# Substitutions in a minibinder against a cyanobacterial cyclic nucleotide-binding domain protein

A tryptophan on a helix near the C terminus was the most distinctive residue of the site studied on this cyclic nucleotide-binding domain-containing protein from Cyanobacteriota. Variants of a 92-residue minibinder against the site were each compared with the baseline, the best design up to that point. All structures and binding changes were computed predictions, not experimental observations.

Target sequence: MTDRRKKALFILGELNNDDLDWIIQKAKKEILQPGATLIYEGRQIDALYIVLKGTLSVLIDPEGHKELARISGGELVGEISFIDTRPPLATVKAIEETHVLAIPRRQLVTKIQHDTGFASRFYYGISLCLSDRMRGTVRRLEYGRSIDEGDTEEEDVNPSVLDNLALAQAKFNWLMQNARG

Starting binder: GSAEKRAALGAINKLAEQVRFLAFLFENAGNSEEEKDELVKIAERLADRLGKRYGIKKKTVKKLKKAAREAKDKTLEETKKKLDDIIKEAAQ

Folding the sequences together gives this model.
């Protein structure tokens, strides 16, 4: 596993086998060519995305603080906008051929409404992801470093969460191998 | 008390679901023996940690760990049956 804790693993670590089967049935694999835009700043997104492989660039205001981050396999895109129903704050483009799994927003909302077990597991996973990101941001500010998306320290992580993330890697690999497309 | 028992049962069910996923994976994916061993070790470590945190009886933790080790050589259905038995016993 790479040095970074991948956002999708927090969610996958909480999902059970039926949840994973639902994702495979409903999600669509999309292939982005270099330069293709996945998410436009200010434009409502229609899916939650899991990056299967490739590299996406996160771009904000061209005012010199170029490319805020690169995101790759195992990362999640659109989770914040899904939760708060607000448009994205950054544009996300493929740097190279990139494969994503698109979970349609409408079907995800419907699943959450009709399956409280799924909803509980899904939101808990998102909560863990957001908690980890927040702790990483606070740590970078304490050390006086520039905030850099994707720089996550491994210190101070609950060992049970780490073990669950390791098992979640197997779930991610299964999704990557079995995604339609 | 009662709240502690419910929390322990919840953790047991969560561990059982992880073992079920491993059994499913081992039956349906082309994992190498090394990959299987690695995943089993992680599941055993998780069982120990959650067992300590939620006060799960050592006997139950041992059975969950054994089920995880045996998942490498048993069918998904055999593993499910063992896990169901472990959960039933723990719920008594």
């Amino acid at each position: 596993m790479t040095d970074r804790r991948k956002k999708a693993l927090f969610i996958l670590g909480e999902l059970n086998n039926d949840d994973l089967d639902w994702i495979i049935q409903k999600a669509k694999k999309e292939i982005l060519q270099p330069g293709a835009t996945l998410i436009y700043e200010g434009r409502q997104i229609d899916a939650l995305y899991i990056v299967l492989k490739g590299t996406l660039s996160v771009l904000i205001d061209p005012e010199g603080h170029k490319e805020l981050a690169r995101i790759s396999g195992g990362e999640l895109v659109g989770e914040i906008s899904f939760i708060d129903t607000r448009p994205p704050l950054a544009t996300v483009k493929a740097i190279e051929e990139t494969h994503v799994l698109a979970i349609p927003r409408r079907q995800l909302v419907t699943k959450i409404q009709h399956d409280t077990g799924f909803a509980s597991r899904f939101y808990y996973g998102i909560s863990l992801c957001l908690s980890d990101r927040m702790r990483g941001t606070v740590r970078r500010l304490e050390y006086g470093r520039s905030i850099d998306e994707g720089d996550t320290e491994e210190e101070d992580v609950n060992p049970s969460v780490l073990d669950n993330l390791a098992l979640a890697q197997a779930k991610f690999n299964w999704l990557m191998q079995n995604a339609r497309g | 008390g009662s709240a502690e028992k419910r929390a322990a049962l919840g953790a047991i069910n969560k561990l059982a679901e992880q073992v079920r996923f491993l059994a499913f994976l081992f039956e349906n994916a082309g994992n190498s023996e090394e990959e299987k061993d690695e995943l089993v070790k992680i599941a055993e470590r998780l069982a120990d940690r959650l067992g300590k945190r939620y006060g799960i009886k050592k006997k139950t933790v041992k059975k969950l760990k054994k089920a995880a080790r045996e998942a490498k050589d048993k069918t998904l259905e055999e593993t499910k049956k063992k896990l169901d038995d472990i959960i039933k016993e723990a719920a008594q």

In the starting model, binder helix 1 placed Phe24 and Leu25 against that tryptophan, target Trp174, and Phe21 among target Asn17, Leu20, Ala170 and Lys171. Binder Gln18 hydrogen-bonded to the target's Gly13 backbone and Asn164, and binder Lys14 formed a salt bridge with target Glu14. On helix 2, binder Leu39, Ile42 and Leu46 lay along the target from Ser160 to Ala170, while binder Arg45 and Arg49 paired with target Asp163.

## 1. Arg49Lys and Arg53Lys

Arg49Lys with Arg53Lys, both on binder helix 2, was computed to be unfavorable. Lys49 kept the salt bridge to target Asp163 and the contact with target Pro159, and position 53 remained peripheral. Packing against Asp163 passed from binder Arg45 to Lys49, but these small shifts did not clearly explain the result.

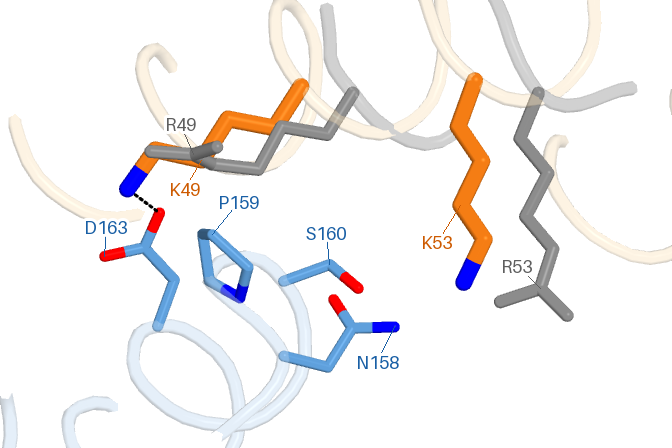
Arg49Lys and Arg53Lys, with old side chains in gray, new ones in orange, and target Asn158, Pro159, Ser160 and Asp163 in blue. Only one of the repeated predictions is pictured each time, with dashes for its possible hydrogen bonds; only those that persist from model to model count as bonds in the text.

## 2. Leu22Glu and Arg49Lys

Combining Leu22Glu with Arg49Lys was predicted to destabilize the complex greatly, and the binder could not be placed reliably. Leu22, on binder helix 1, had grazed target Leu167. Because Lys49 had been compatible with a defined complex in variant 1, a carboxylate beside that nonpolar leucine was the likelier cause.

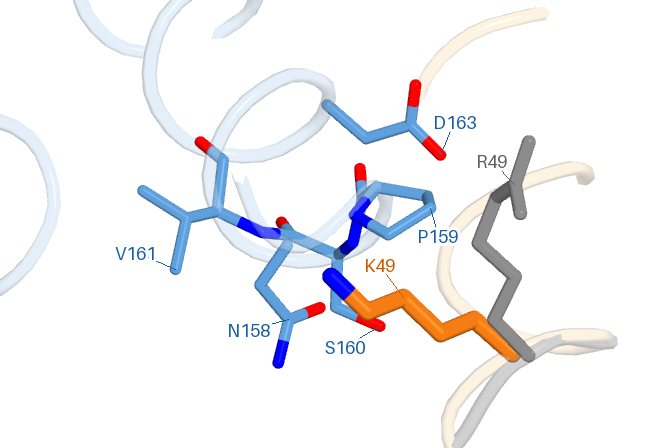
Arg49Lys, superimposed on the baseline pose, near target Pro159, Ser160 and Asp163.

## 3. Lys14Leu and Ile42Phe

The calculation strongly disfavored Lys14Leu with Ile42Phe, and no dependable bound structure emerged. Leucine could not replace the salt bridge from binder Lys14 to target Glu14. Phenylalanine may also have been too large for the space that binder Ile42 filled against target Asp163, Ala166 and Leu167.

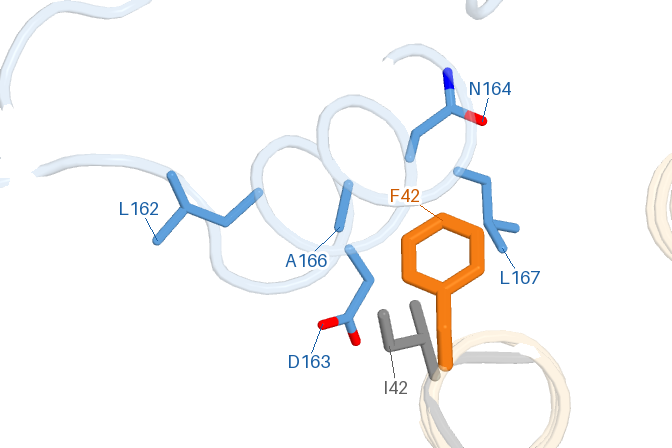
Ile42Phe, overlaid on the baseline pose, with target Asp163, Ala166 and Leu167.

## 4. Ile42Tyr and Arg49Asn

The variant carrying Ile42Tyr and Arg49Asn was far inferior by the score, and its position on the target was uncertain. It again put an aromatic ring where isoleucine had fitted against the target helix, and it removed the charge that paired with target Asp163. Either change could have been responsible. The starting design remained the baseline.

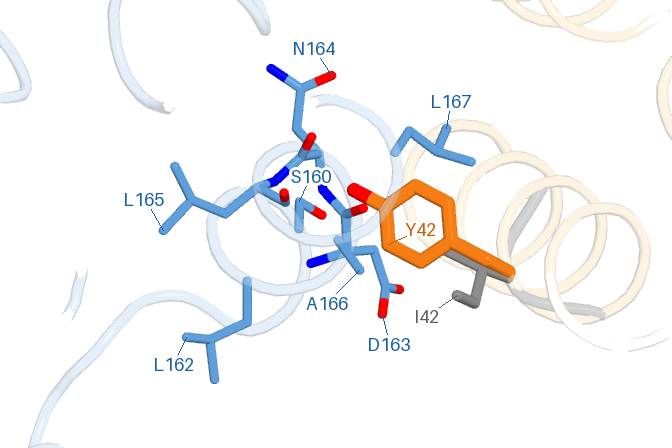
Ile42Tyr, superimposed on the baseline pose, beside target Asp163, Ala166 and Leu167.

## 5. Phe24Leu and Arg53Glu

Phe24Leu together with Arg53Glu was predicted to stabilize the complex substantially, and both entered the baseline. On helix 1, Leu24 retained the contact with target Trp174 and also reached target Asn17. Binder Phe21 exchanged its contact with Asn17 for one with Trp174, and the backbone of binder Arg20 gained a hydrogen bond to Asn17. Glu53 only brushed target Ser160, much as arginine had brushed target Asn158.

The smaller leucine may have let helix 1 settle more closely around the tryptophan, although a contribution from the charge reversal could not be excluded.

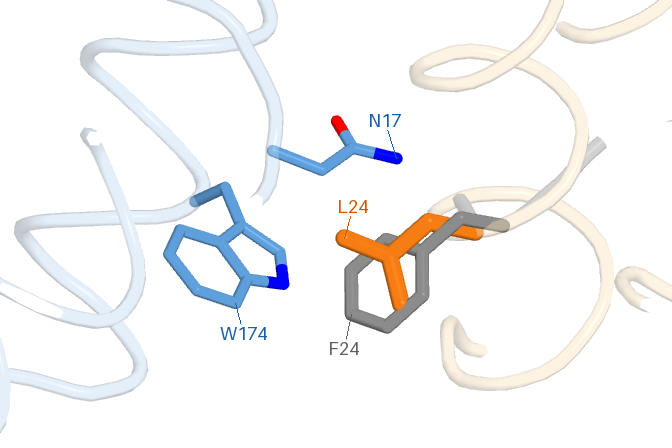
Phe24Leu with target Asn17 and Trp174.

## 6. Gln18Leu and Arg45Lys

Gln18Leu and Arg45Lys were expected to hurt considerably, and they left the binding mode unresolved. In the baseline, binder Gln18 rested on target Leu167 and hydrogen-bonded to the target's Gly13 backbone, Asn164 and Lys171. Leucine could make none of those bonds. That loss seemed more serious than the change at position 45, which preserved a positive charge near target Asp163.

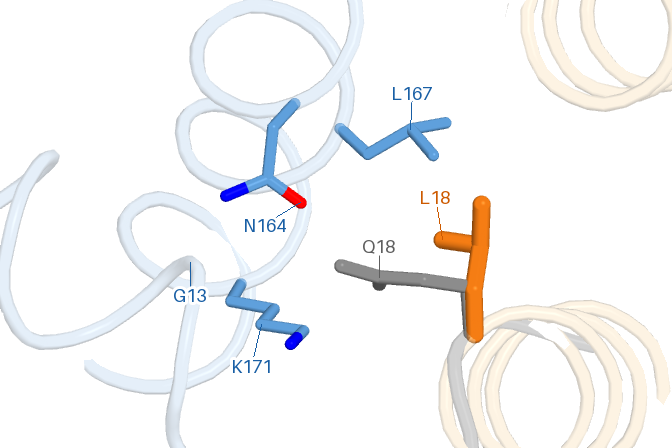
Gln18Leu, overlaid on the baseline pose, among target Gly13, Asn164, Leu167 and Lys171.

## 7. Arg49Pro and Glu53Gln

Arg49Pro paired with Glu53Gln was computed to be highly unfavorable. Proline gave up the salt bridge to target Asp163 and the packing against target Pro159, merely skimming target Ser160, and Gln53 made no persistent contact. Binder Gln18 lost its hydrogen bonds, although binder Glu17 gained bonds to target Asn17. Lacking a backbone NH, proline plausibly distorted helix 2 and shifted the wider interface.

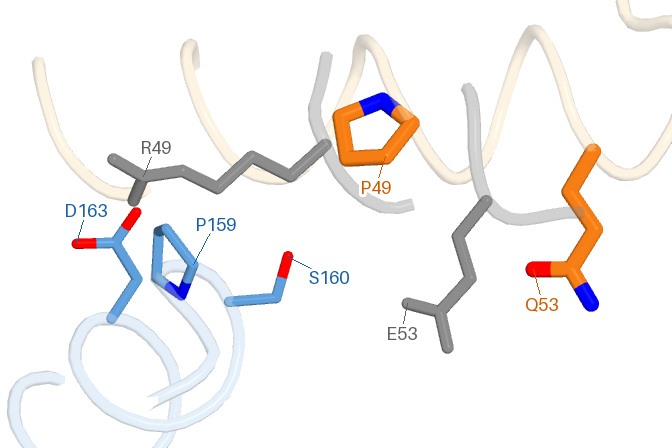
Arg49Pro and Glu53Gln near target Pro159, Ser160 and Asp163.

## 8. Phe21Leu and Leu25Lys

Phe21Leu with Leu25Lys was heavily disfavored by the calculation, which found no trustworthy arrangement of the chains. Binder Phe21 had spanned target Leu20, Ala170, Lys171 and Trp174, a space that leucine probably underfilled. Binder Leu25 had only lightly met Ala170 and Trp174, but lysine would have brought a charge toward that nonpolar surface.

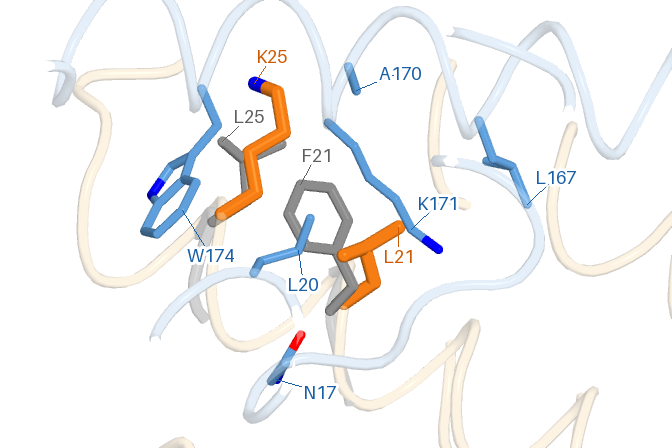
Phe21Leu and Leu25Lys, superimposed on the baseline pose, with target Leu20, Ala170, Lys171 and Trp174.

## 9. Arg45Asn and Thr79Ile

Arg45Asn and Thr79Ile were together expected to help, and both were carried forward. Asn45 surrendered arginine's salt bridge and packing with target Asp163, retaining only a glancing contact. Position 79, on binder helix 4, had no lasting contact with the target before or after. The contacts did not explain the gain, but the salt bridge from position 45 appeared dispensable with binder Arg49 still in place.

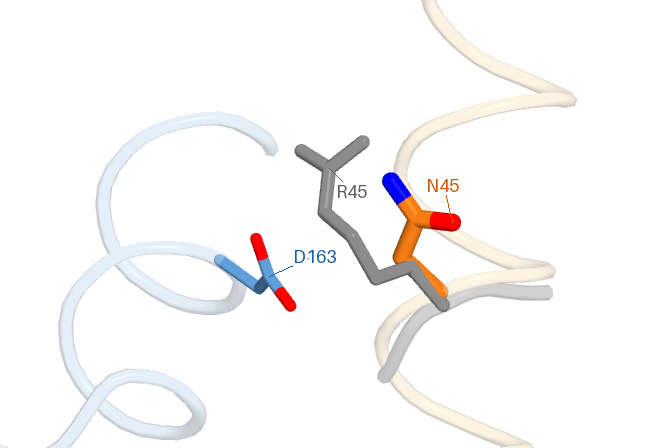
Arg45Asn beside target Asp163.

## 10. Gln18Leu and Ala29Gln

With Gln18Leu and Ala29Gln, the binder was markedly inferior by the score and had no well-defined placement. Ala29, in a binder loop, had scarcely reached target Gln177. A similar result with a different partner substitution strengthened the inference from variant 6 that the hydrogen bonds of binder Gln18 mattered.

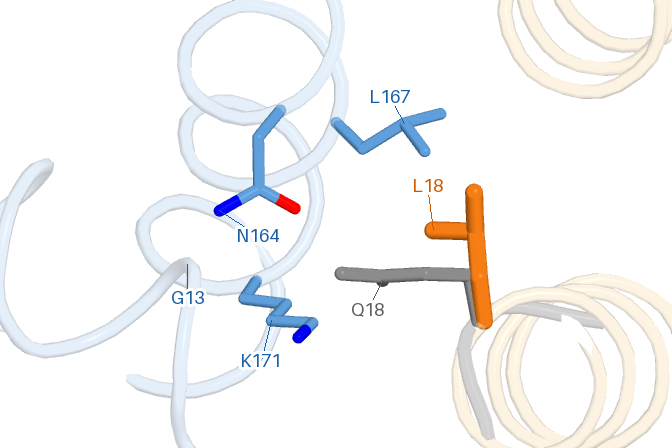
Gln18Leu, overlaid on the baseline pose, with target Gly13, Asn164, Leu167 and Lys171.

## 11. Phe21His and Ile42Val

Phe21His plus Ile42Val was predicted to destabilize the complex severely, and the new contacts could not be assigned. Histidine put a smaller, more polar ring at the position facing target Leu20 and Ala170, while valine removed a carbon from the side chain facing target Ala166 and Leu167. Both may have reduced nonpolar packing.

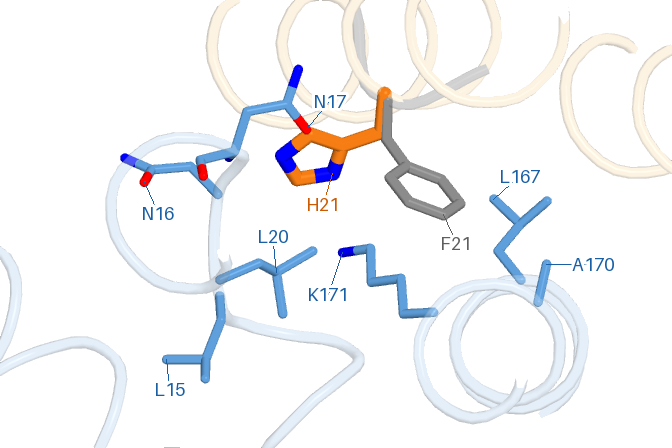
Phe21His, superimposed on the baseline pose, near target Asn17, Leu20, Ala170 and Lys171.

## 12. Leu25Ile and Leu46His

The Leu25Ile and Leu46His pair was computed to be very unfavorable. Ile25 lay against target Trp174, as leucine did in this baseline. His46 kept the contacts with target Ser160 and Asp163 and added a hydrogen bond to the Ser160 backbone.

Elsewhere, binder Glu17 and Phe21 gained contacts with target Asn17, but the binder Arg20 backbone lost its bond to that residue, and binder Gln18 lost its bonds to target Gly13 and Lys171. The new interactions apparently did not compensate for the disturbance along helix 1.

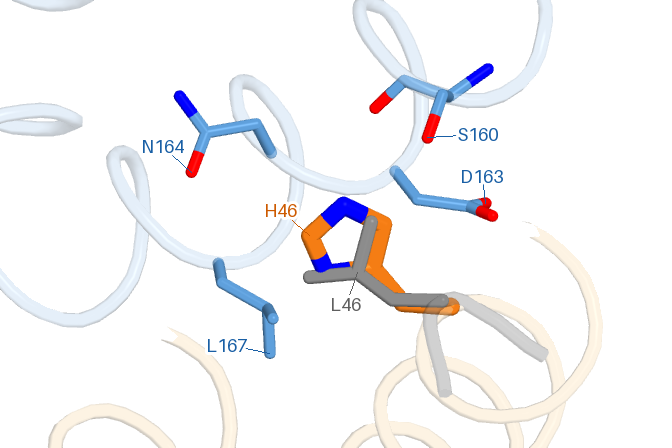
Leu46His with target Ser160, Asp163, Asn164 and Leu167.

## 13. Glu17Asn and Leu25Tyr

Glu17Asn with Leu25Tyr was favored by the calculation and became the baseline. Binder Asn17 rested against target Asn16, as the glutamate had. Tyr25 extended leucine's packing from target Trp174 to target Ala170 and Asn173, and Asn28 in the adjoining binder loop gained a hydrogen bond to target Gln177. Broader coverage of the target helix by the aromatic ring was a plausible explanation, though removal of the charge at position 17 was not tested separately.

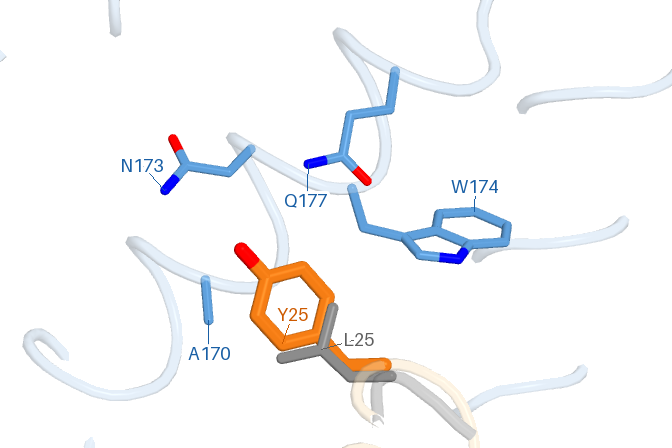
Leu25Tyr with target Ala170, Asn173, Trp174 and Gln177.

## 14. Phe21Asp and Leu24Gln

Phe21Asp and Leu24Gln were expected to hurt greatly, and no credible complex was obtained. Both replaced hydrophobic binder residues that had lain against target Trp174. Burying aspartate near target Leu20 and Ala170 would probably have carried a high desolvation cost, compounded by the loss of the phenyl ring.

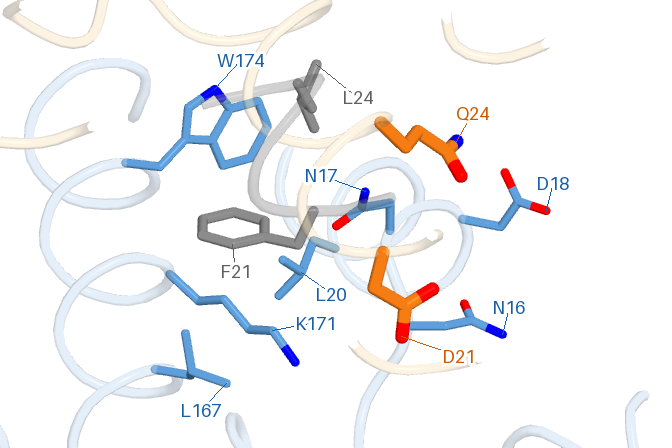
Phe21Asp and Leu24Gln, overlaid on the baseline pose, with target Asn17, Leu20, Lys171 and Trp174.

## 15. Arg20Phe and Asn45Glu

Arg20Phe combined with Asn45Glu was much inferior by the score, with no reliable bound geometry. Binder Arg20 had bonded to target Asn17 through its backbone, so that contact did not explain a side-chain preference. Glu45 may have been repelled by nearby target Asp163, which had accommodated both arginine and neutral asparagine.

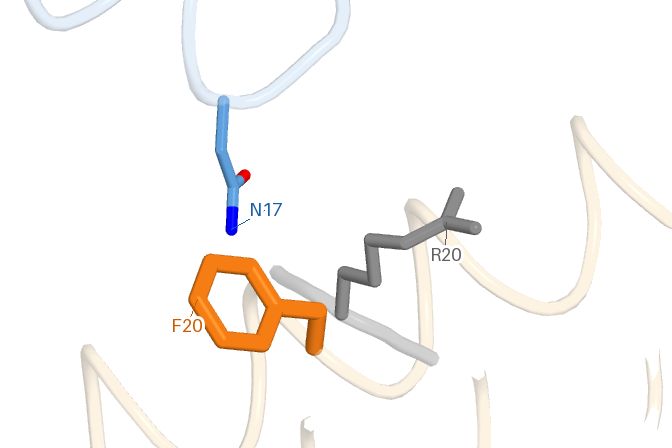
Arg20Phe, superimposed on the baseline pose, beside target Asn17.

## 16. Tyr25Ser and Asn28Leu

Tyr25Ser with Asn28Leu was predicted to destabilize the complex strongly. The short serine lost tyrosine's packing against target Ala170, Asn173 and Trp174, and leucine could not keep the hydrogen bond to target Gln177. Neither engaged the target consistently, and a new contact between binder Arg49 and target Ser160 evidently fell short of replacing them.

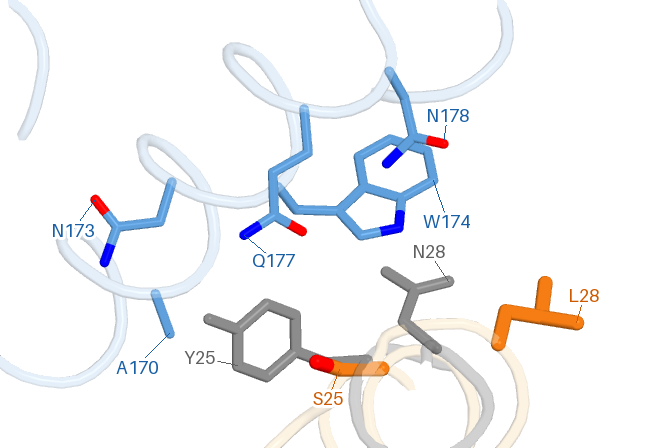
Tyr25Ser and Asn28Leu near target Ala170, Asn173, Trp174 and Gln177.

## The resulting design and the preferences of the site

Variant 13 was the best design overall and was computed to be far more favorable than the start, with a confidently predicted interface. It carried Glu17Asn, Phe24Leu, Leu25Tyr, Arg45Asn, Arg53Glu and Thr79Ile.

Final binder: GSAEKRAALGAINKLANQVRFLALYFENAGNSEEEKDELVKIAENLADRLGKEYGIKKKTVKKLKKAAREAKDKTLEEIKKKLDDIIKEAAQ

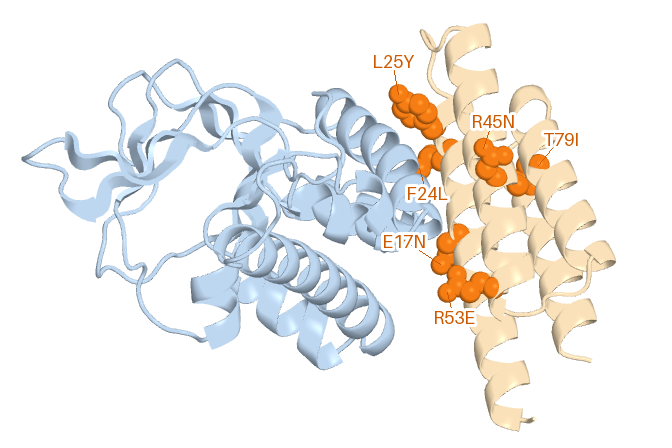
The final complex, with the target in pale blue, the binder in pale orange and side chains differing from the start as orange spheres.

Because substitutions came in pairs, preferences at single positions remained inferences. On binder helix 1, the predictions favored a hydrophobic cluster around target Trp174, with phenylalanine at 21, leucine at 24 and tyrosine at 25. Polar partners flanked it: the binder's Gln18 amide for target Gly13, Asn164 and Lys171, its Lys14 for target Glu14, and its loop residue Asn28 for target Gln177. On helix 2, they favored retaining aliphatic Ile42 and Leu46, alongside the unvaried Leu39, and Arg49 opposite target Asp163. A neutral residue sufficed at binder position 45.

The predictions disfavored binders with leucine at 18, smaller or more polar residues at 21, glutamine at 24, serine or lysine at 25, rings at 42 or 46, acidic residues at 22 or 45, or proline in place of Arg49.